Mutating a minibinder against a trafficking protein particle complex subunit

The surface that the binder covered was a largely helical face near the N terminus of a trafficking protein particle complex subunit from Parabasalia. It mixed nonpolar side chains with polar and charged ones and took in a short strand at the very start of the chain. The binder was a minibinder of 87 residues. Every structure and outcome described here was computed, and none was measured.

Target sequence: MTVNVELFSLTYGSLVRSIVAETNNISDANNKLSKIGVNIGNRITDEFVVHADKCRFKSLKEACDMLADYSFKTYLGINAVVKEPSETRCVISFSDNPITRYVILPPEYQGLIYLNPLLSAIKTSLGLLHYNVEVNLISDMLHGKQSNDIEIKLIEIMDDLPPGEYI

Starting binder sequence: MTEEEQFEKLQKDHPEIVKQWLEKFEELMEFLIKALSDDDMSDEDEKKLKKRMKKNFKKLLLKLYINHPDKFYEVNSDGTLRLFPKN

Predicted structure:
Amino acid sequence: MTVNVELFSLTYGSLVRSIVAETNNISDANNKLSKIGVNIGNRITDEFVVHADKCRFKSLKEACDMLADYSFKTYLGINAVVKEPSETRCVISFSDNPITRYVILPPEYQGLIYLNPLLSAIKTSLGLLHYNVEVNLISDMLHGKQSNDIEIKLIEIMDDLPPGEYI
Amino acid sequence: MTEEEQFEKLQKDHPEIVKQWLEKFEELMEFLIKALSDDDMSDEDEKKLKKRMKKNFKKLLLKLYINHPDKFYEVNSDGTLRLFPKN
Repeated sequence: MTVNVELFSLTYGSLVRSIVAETNNISDANNKLSKIGVNIGNRITDEFVVHADKCRFKSLKEACDMLADYSFKTYLGINAVVKEPSETRCVISFSDNPITRYVILPPEYQGLIYLNPLLSAIKTSLGLLHYNVEVNLISDMLHGKQSNDIEIKLIEIMDDLPPGEYI
Repeated sequence: MTEEEQFEKLQKDHPEIVKQWLEKFEELMEFLIKALSDDDMSDEDEKKLKKRMKKNFKKLLLKLYINHPDKFYEVNSDGTLRLFPKN
């Protein structure tokens, strides 16, 4: 489903305002926003797996390259790049975000992670692909930075225990 | 003039455009609330959230009209975001 950018920006903005007002607590608002991303990530991973057909990444870098080259472009229309790749850490960077183009956070929203659903969607999607990661927004244009930088740190590659574990 | 009175004037002046914005908003709102709740929200809590979201959306739409009237008139412009898989 393709959506008008202004329509999405206003609708998501109305949701964020509603959650902040309901919880009257920025930390609780961030947690609720994270739930949205978990649920989206579960849905995206199924389609992502079908597209990739063999989503057995050999490295964190390969996983992050597919996110930046396929997922960000396909779902968000964002041209992102992978920066600082290593075996255990990558940064996905982008400077054009149509969702936040018209957003100005009032001072009482300090601490709000407006992009939190994106962070948790990435964490959930990679986790379902057996990559346990930590995802952090380390640069945020809503707070005056030149780009949005998402840091992805590999904690472990998770295994399913095989039937009849070797003793 | 209150924001509610300002929105009522906008709606009176541009009834078809406002109607299209609100119809499209309702569809997208339902999708986002389903993603938020994961079926754990009571009907009463959901109704309250929808009411608050619609109130906030009207305020934001009014600001869009005031600050970027060209975008307000382009409600049917081509979408560039592919937000979610079909399922």

At the outset, the binder's second and third helices lay against target L7, L10, T11 and L15, while binder residues 80 to 83 formed a strand that paired with target M1 and V3. Each variant was made by mutating the template, meaning the best binder so far.

The first variant, S to L at position 77 with G to Y at position 79, seemed to leave predicted affinity intact. In this binder loop, S77 had hydrogen bonded to target N4, and leucine kept a link to that residue through a backbone hydrogen bond. The tyrosine, like the glycine before it, only grazed target T2, V3 and N4. The starting design remained the template.

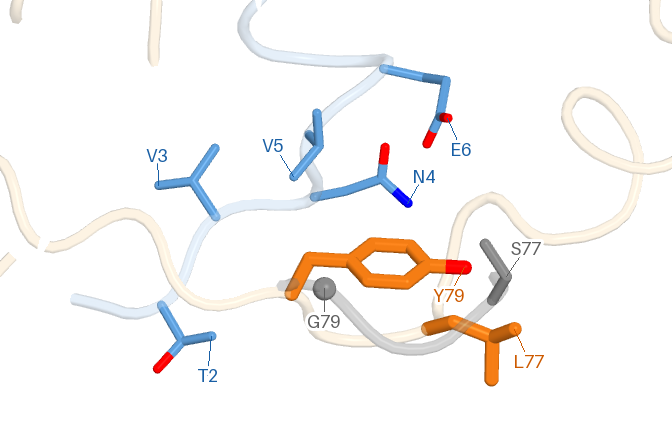
S to L at position 77 and G to Y at position 79 near target T2, V3 and N4, with old side chains gray, new ones orange and target residues blue. Throughout, dashed lines are the polar contacts of just the one model drawn; the text counts only contacts that most of the models share.

For L to K at position 60 with R to K at position 82, the predicted direction of binding was upward. On the third helix, binder K60 kept the leucine's contacts with target L10, G13 and S14, but put a positive charge near target R17. On the strand, binder K82 preserved the salt bridge to target E47 and the contacts with target Y75, and also leaned on the neighboring T74. Neither mutation was tested alone, and these contacts did not clearly explain the gain. This variant became the template.

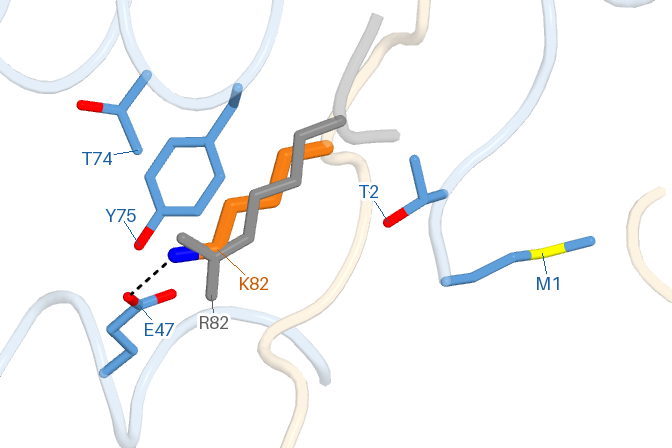
R to K at position 82, with target E47, T74 and Y75.

With M to S at position 53 and L to I at position 64, the binder's modelled hold on the target loosened greatly. Both sites lay on the third helix. Serine added a hydrogen bond to target S18 but gave up the methionine's packing against target L15, while isoleucine still met target L10. The binder also shifted on the target. A new polar bond was perhaps poor compensation for lost nonpolar contact, and the pair was dropped.

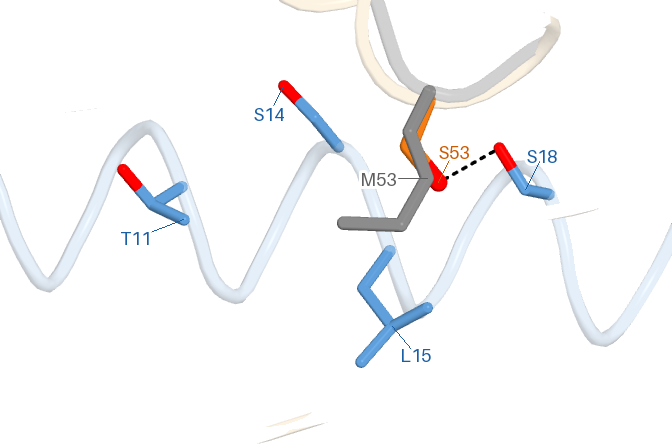
M to S at position 53, with target L15 and S18.

Per the model, L to R at position 28 with V to F at position 75 probably impaired recognition of the target. From the second helix, the leucine had reached target V3, L7, F8 and T11. Arginine kept only L7 and T11, plausibly because a charged tip suited this greasy patch badly. In the loop, phenylalanine lost the backbone hydrogen bond that valine had made to target N4. Neither mutation was kept.

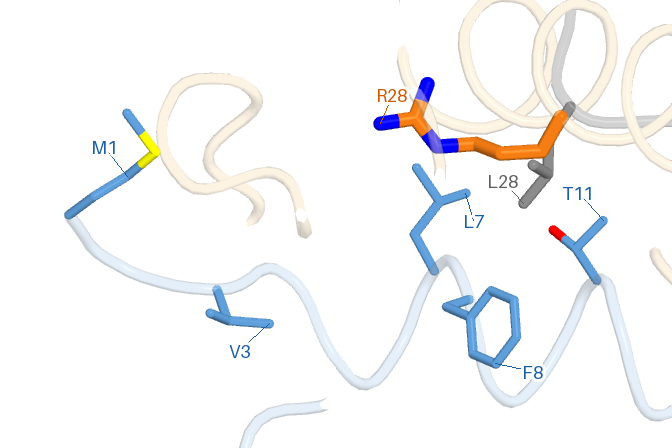
L to R at position 28, with target V3, L7, F8 and T11.

Introduced into the binder, F to P at position 84 and K to L at position 86 gave an improved computed affinity. Both sat in the C-terminal loop. Proline retained the phenylalanine's contacts with target R43 and I44 and added I40. The lysine had made no lasting contact, whereas leucine rested against target R43 and formed a backbone hydrogen bond to it. Proline restricts backbone motion, so the pair may have settled the tail against this target helix. Both joined K60 and K82 in the template.

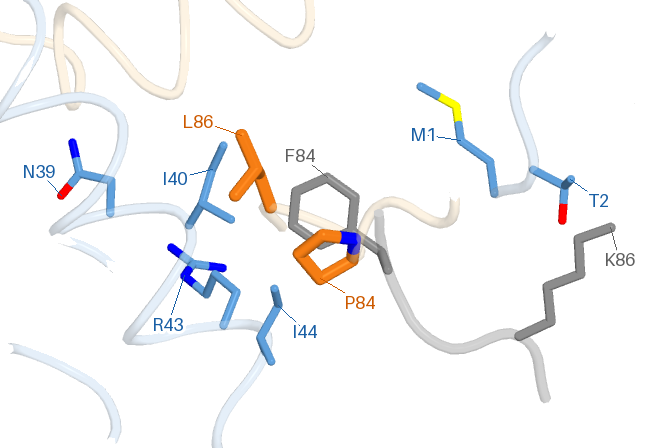
F to P at position 84 and K to L at position 86, with target I40, R43 and I44.

Mutating L to Q at position 49 and F to S at position 57 seemed to diminish predicted affinity severely. In the template, these third-helix residues had covered nonpolar parts of the target, the leucine lying on L15 and the phenylalanine on L7 and L10. The variant could not be placed reliably on the target, so its contacts were unknown. Making two hydrophobic contact residues polar at once was a likely cause, and the template stood.

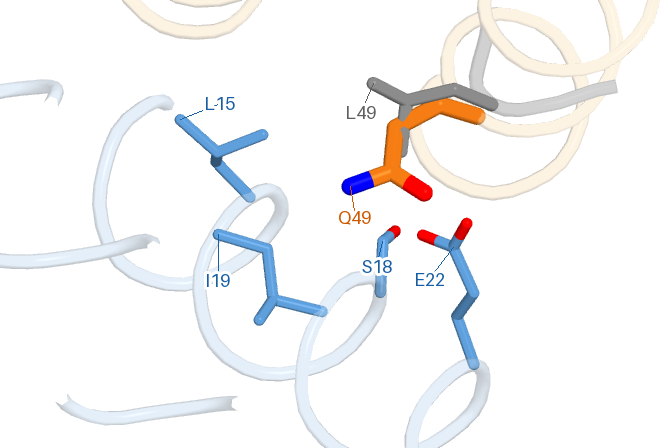
L to Q at position 49, with target L15, S18, I19 and E22.

For L to R at position 61 with P to E at position 84, predicted binding went steeply downward. Arginine abandoned the leucine's contact with target L10. Glutamate left the proline's site on target I40, R43 and I44 and merely brushed target N4 as the binder moved to a different placement. Charges seemed poorly suited to one or both of these packing sites, and the variant was discarded.

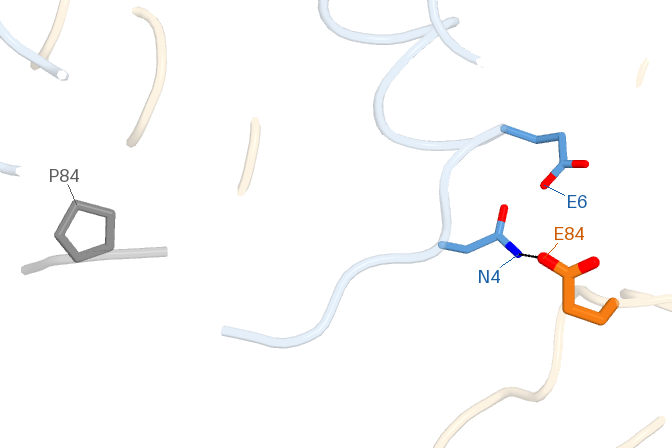
P to E at position 84, with the old binder laid onto the new pose near target N4 and E6.

With K to L at position 60 and L to I at position 81, the computed hold on the target was essentially unchanged. Restoring leucine replaced the like-charge pairing with target R17 by packing, although binder K63 now came close to that arginine. On the strand, isoleucine kept the backbone bond to target V3 and the contact with target F8, trading I99 for V5. This hinted that lysine at position 60 was not essential, but the template was retained.

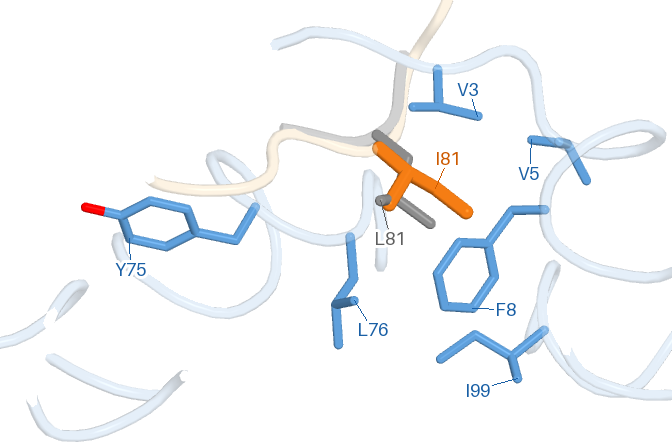
L to I at position 81, with target V3, V5, F8 and I99.

According to the model, D to T at position 38 with L to I at position 49 probably left recognition intact. In the loop after the second helix, threonine touched target K35 where aspartate had touched target N39. Isoleucine only skimmed target L15, on which leucine had rested, so close packing from position 49 appeared dispensable in this setting. The mutations were not carried forward.

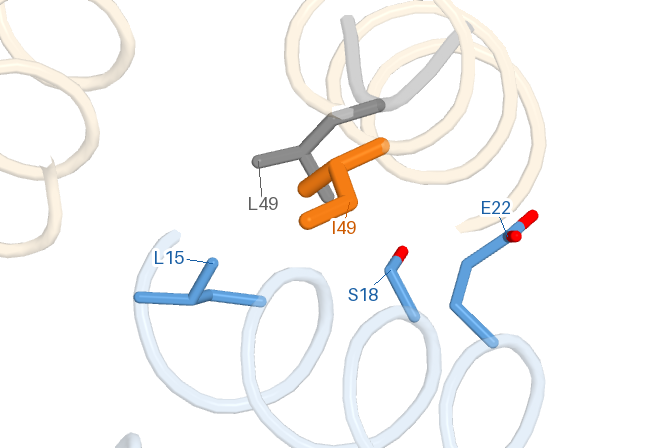
L to I at position 49, with target L15, S18 and E22.

Introducing F to W at position 25 and L to S at position 81 compromised the predicted affinity. Tryptophan on the second helix lay against target T11, as phenylalanine had. Serine kept the backbone pairing with target V3 but lost the leucine's contacts with target F8 and I99, and binder K82 lost its backbone bond to target Y75. The contacts pointed toward the strand, although the larger ring could also have contributed. The template stayed as it was.

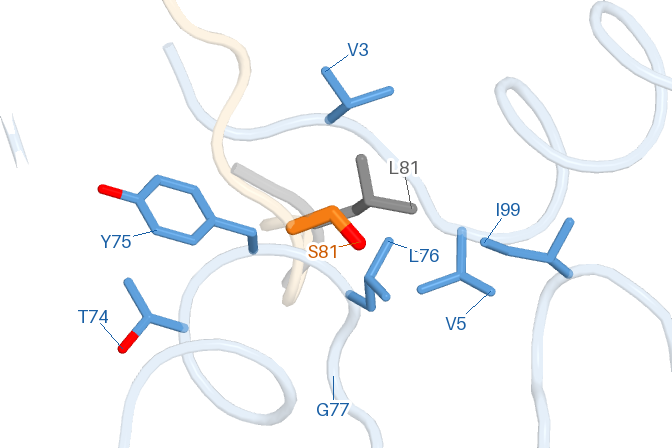
L to S at position 81, with target V3, V5, Y75 and I99.

Changing F to I at position 25 and S to D at position 77 appeared to cut modelled affinity sharply. Isoleucine scarcely reached target T11, and aspartate lost the serine's hydrogen bond to target N4 without finding another partner. Binder M53 also lost its backbone bond to target S18. Since leucine had been tolerated at position 77, the trouble may have been the new charge there or the missing ring at position 25. Both mutations were set aside.

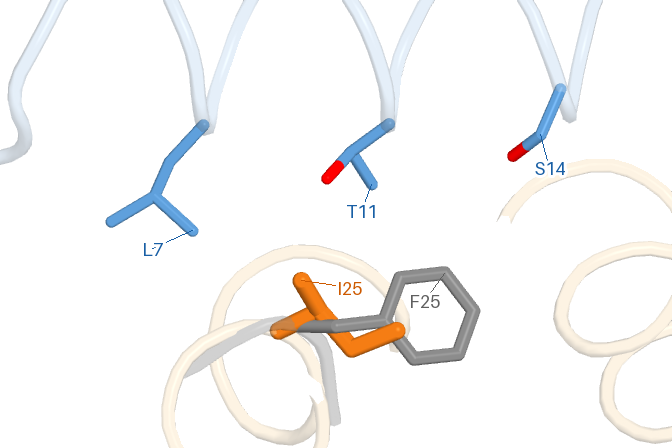
F to I at position 25, with target L7, T11 and S14.

For A to D at position 35 with P to N at position 84, the computed direction of binding was strongly downward. Aspartate on the second helix gained a salt bridge to target R43 but gave up the alanine's contact with target I36. Asparagine kept none of the proline's contacts, and binder F31, L32 and L36 came away from target I40, T11 and I19, respectively. The salt bridge apparently could not repay so much lost packing, and the variant was rejected.

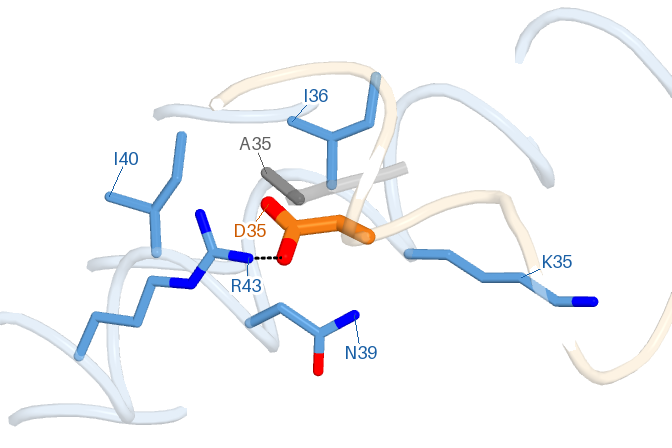
A to D at position 35, with target I36, N39 and R43.

With A to V at position 35 and L to V at position 81, the binder's predicted hold stayed about the same. Binder V35 kept the contact with target I36 and added I40, while binder V81 kept target F8 and I99 and added V5. Both sites seemed to accept a modest change in size when the side chain stayed nonpolar. The extra contacts brought no clear benefit, and the template was unchanged.

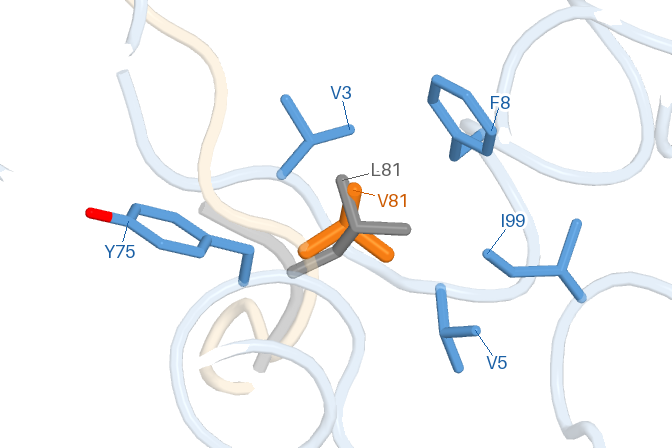
L to V at position 81, with target V5, F8 and I99.

Per the model, V to Y at position 75 with K to V at position 82 probably preserved recognition of the target. Binder V82 still touched the target's Y75, but lost both the backbone bond to it and the salt bridge to target E47. Meanwhile, the binder's new tyrosine made a backbone hydrogen bond to target N4, and binder G79 paired with the backbone of target V5. These gains may have offset the losses, or the salt bridge may have mattered little. Neither mutation was adopted.

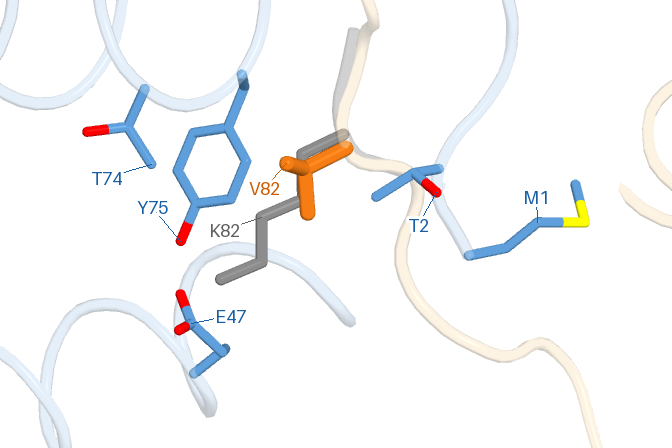
K to V at position 82, with target E47, T74 and Y75.

Placed in the binder, F to Y at position 25 and D to E at position 38 conserved the computed affinity. Tyrosine lay on target T11 just as phenylalanine had, consistent with a ring of similar size fitting there. The longer glutamate added a hydrogen bond to target N39, but such bonds compete with water and often yield little. The template was kept.

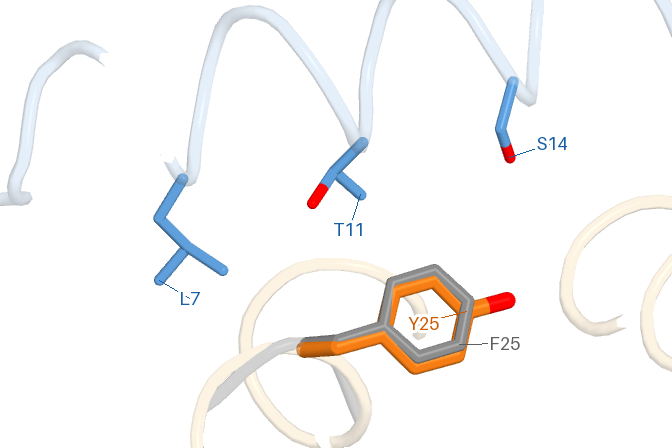
F to Y at position 25, with target L7, T11 and S14.

The combination of W to L at position 21 and L to Q at position 81 seemed to lower predicted affinity drastically. The tryptophan on the second helix had spanned target E6 and L7, whereas leucine hardly reached L7. Glutamine stayed paired with target V3 and hydrogen bonded to the backbone of target L76, but lost target F8 and I99, as serine had. Lost nonpolar contact at either site could have been responsible, and the variant was not retained.

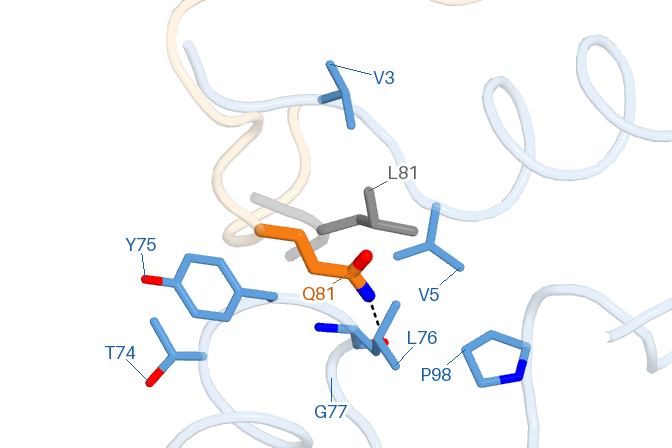
L to Q at position 81, with target V3, V5 and L76.

For F to Y at position 57 with G to Y at position 79, predicted binding moved in neither direction. Binder Y57 preserved the ring's contacts with target L7 and L10. This time binder Y79 engaged the target, pairing with the backbone of V5, lying against V5 and P98 and hydrogen bonding to R101. However, binder L61 lost its packing on target L10, and binder S77 its bond to target N4, which may have cancelled the benefit. The template was not replaced.

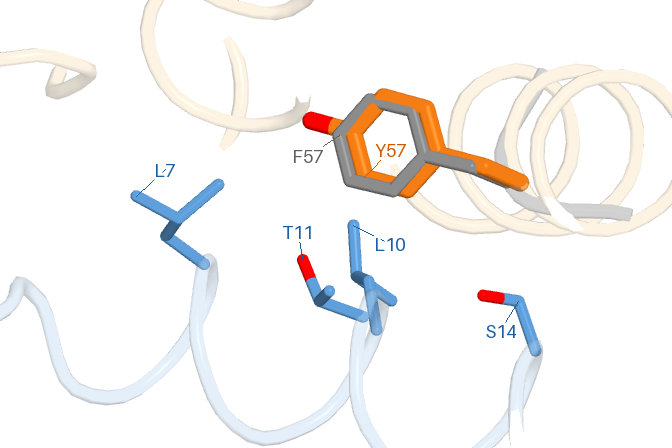
F to Y at position 57, with target L7, L10, T11 and S14.

The best design overall was therefore the fifth variant, which carried L to K at position 60, R to K at position 82, F to P at position 84 and K to L at position 86. It was predicted to bind better than the starting design, and its interface was modelled with confidence.

Final binder sequence: MTEEEQFEKLQKDHPEIVKQWLEKFEELMEFLIKALSDDDMSDEDEKKLKKRMKKNFKKKLLKLYINHPDKFYEVNSDGTLKLPPLN

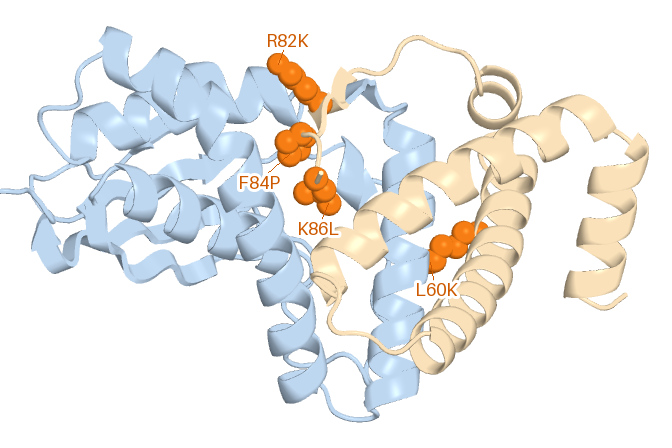
The whole final complex, with the target pale blue, the binder pale orange and the side chains that differ from the start as orange spheres.

Because mutations came in pairs, the preferences of single positions remained inferences. The predictions favored a binder whose helices covered target L7, F8, L10, T11 and L15 with hydrophobic side chains: tryptophan at position 21, phenylalanine or tyrosine at 25 and 57, leucine at 28 and 61, leucine or isoleucine at 49, and methionine at 53. Beside target I36, they favored a small nonpolar residue at position 35. They also favored a strand paired with the target's N terminus, with leucine, isoleucine or valine at position 81 facing target F8, and a tail with proline at 84 and leucine at 86 along target I40, R43 and I44.

Lysines at positions 60 and 82 were favored as a pair, although each was later replaced, alongside another mutation, at no clear predicted cost. What the predictions argued against was putting polar or charged residues at binder positions 28, 35, 49, 53, 57, 61, 81 and 84, or removing the rings at 21 and 25, even when a variant gained a hydrogen bond or salt bridge in return.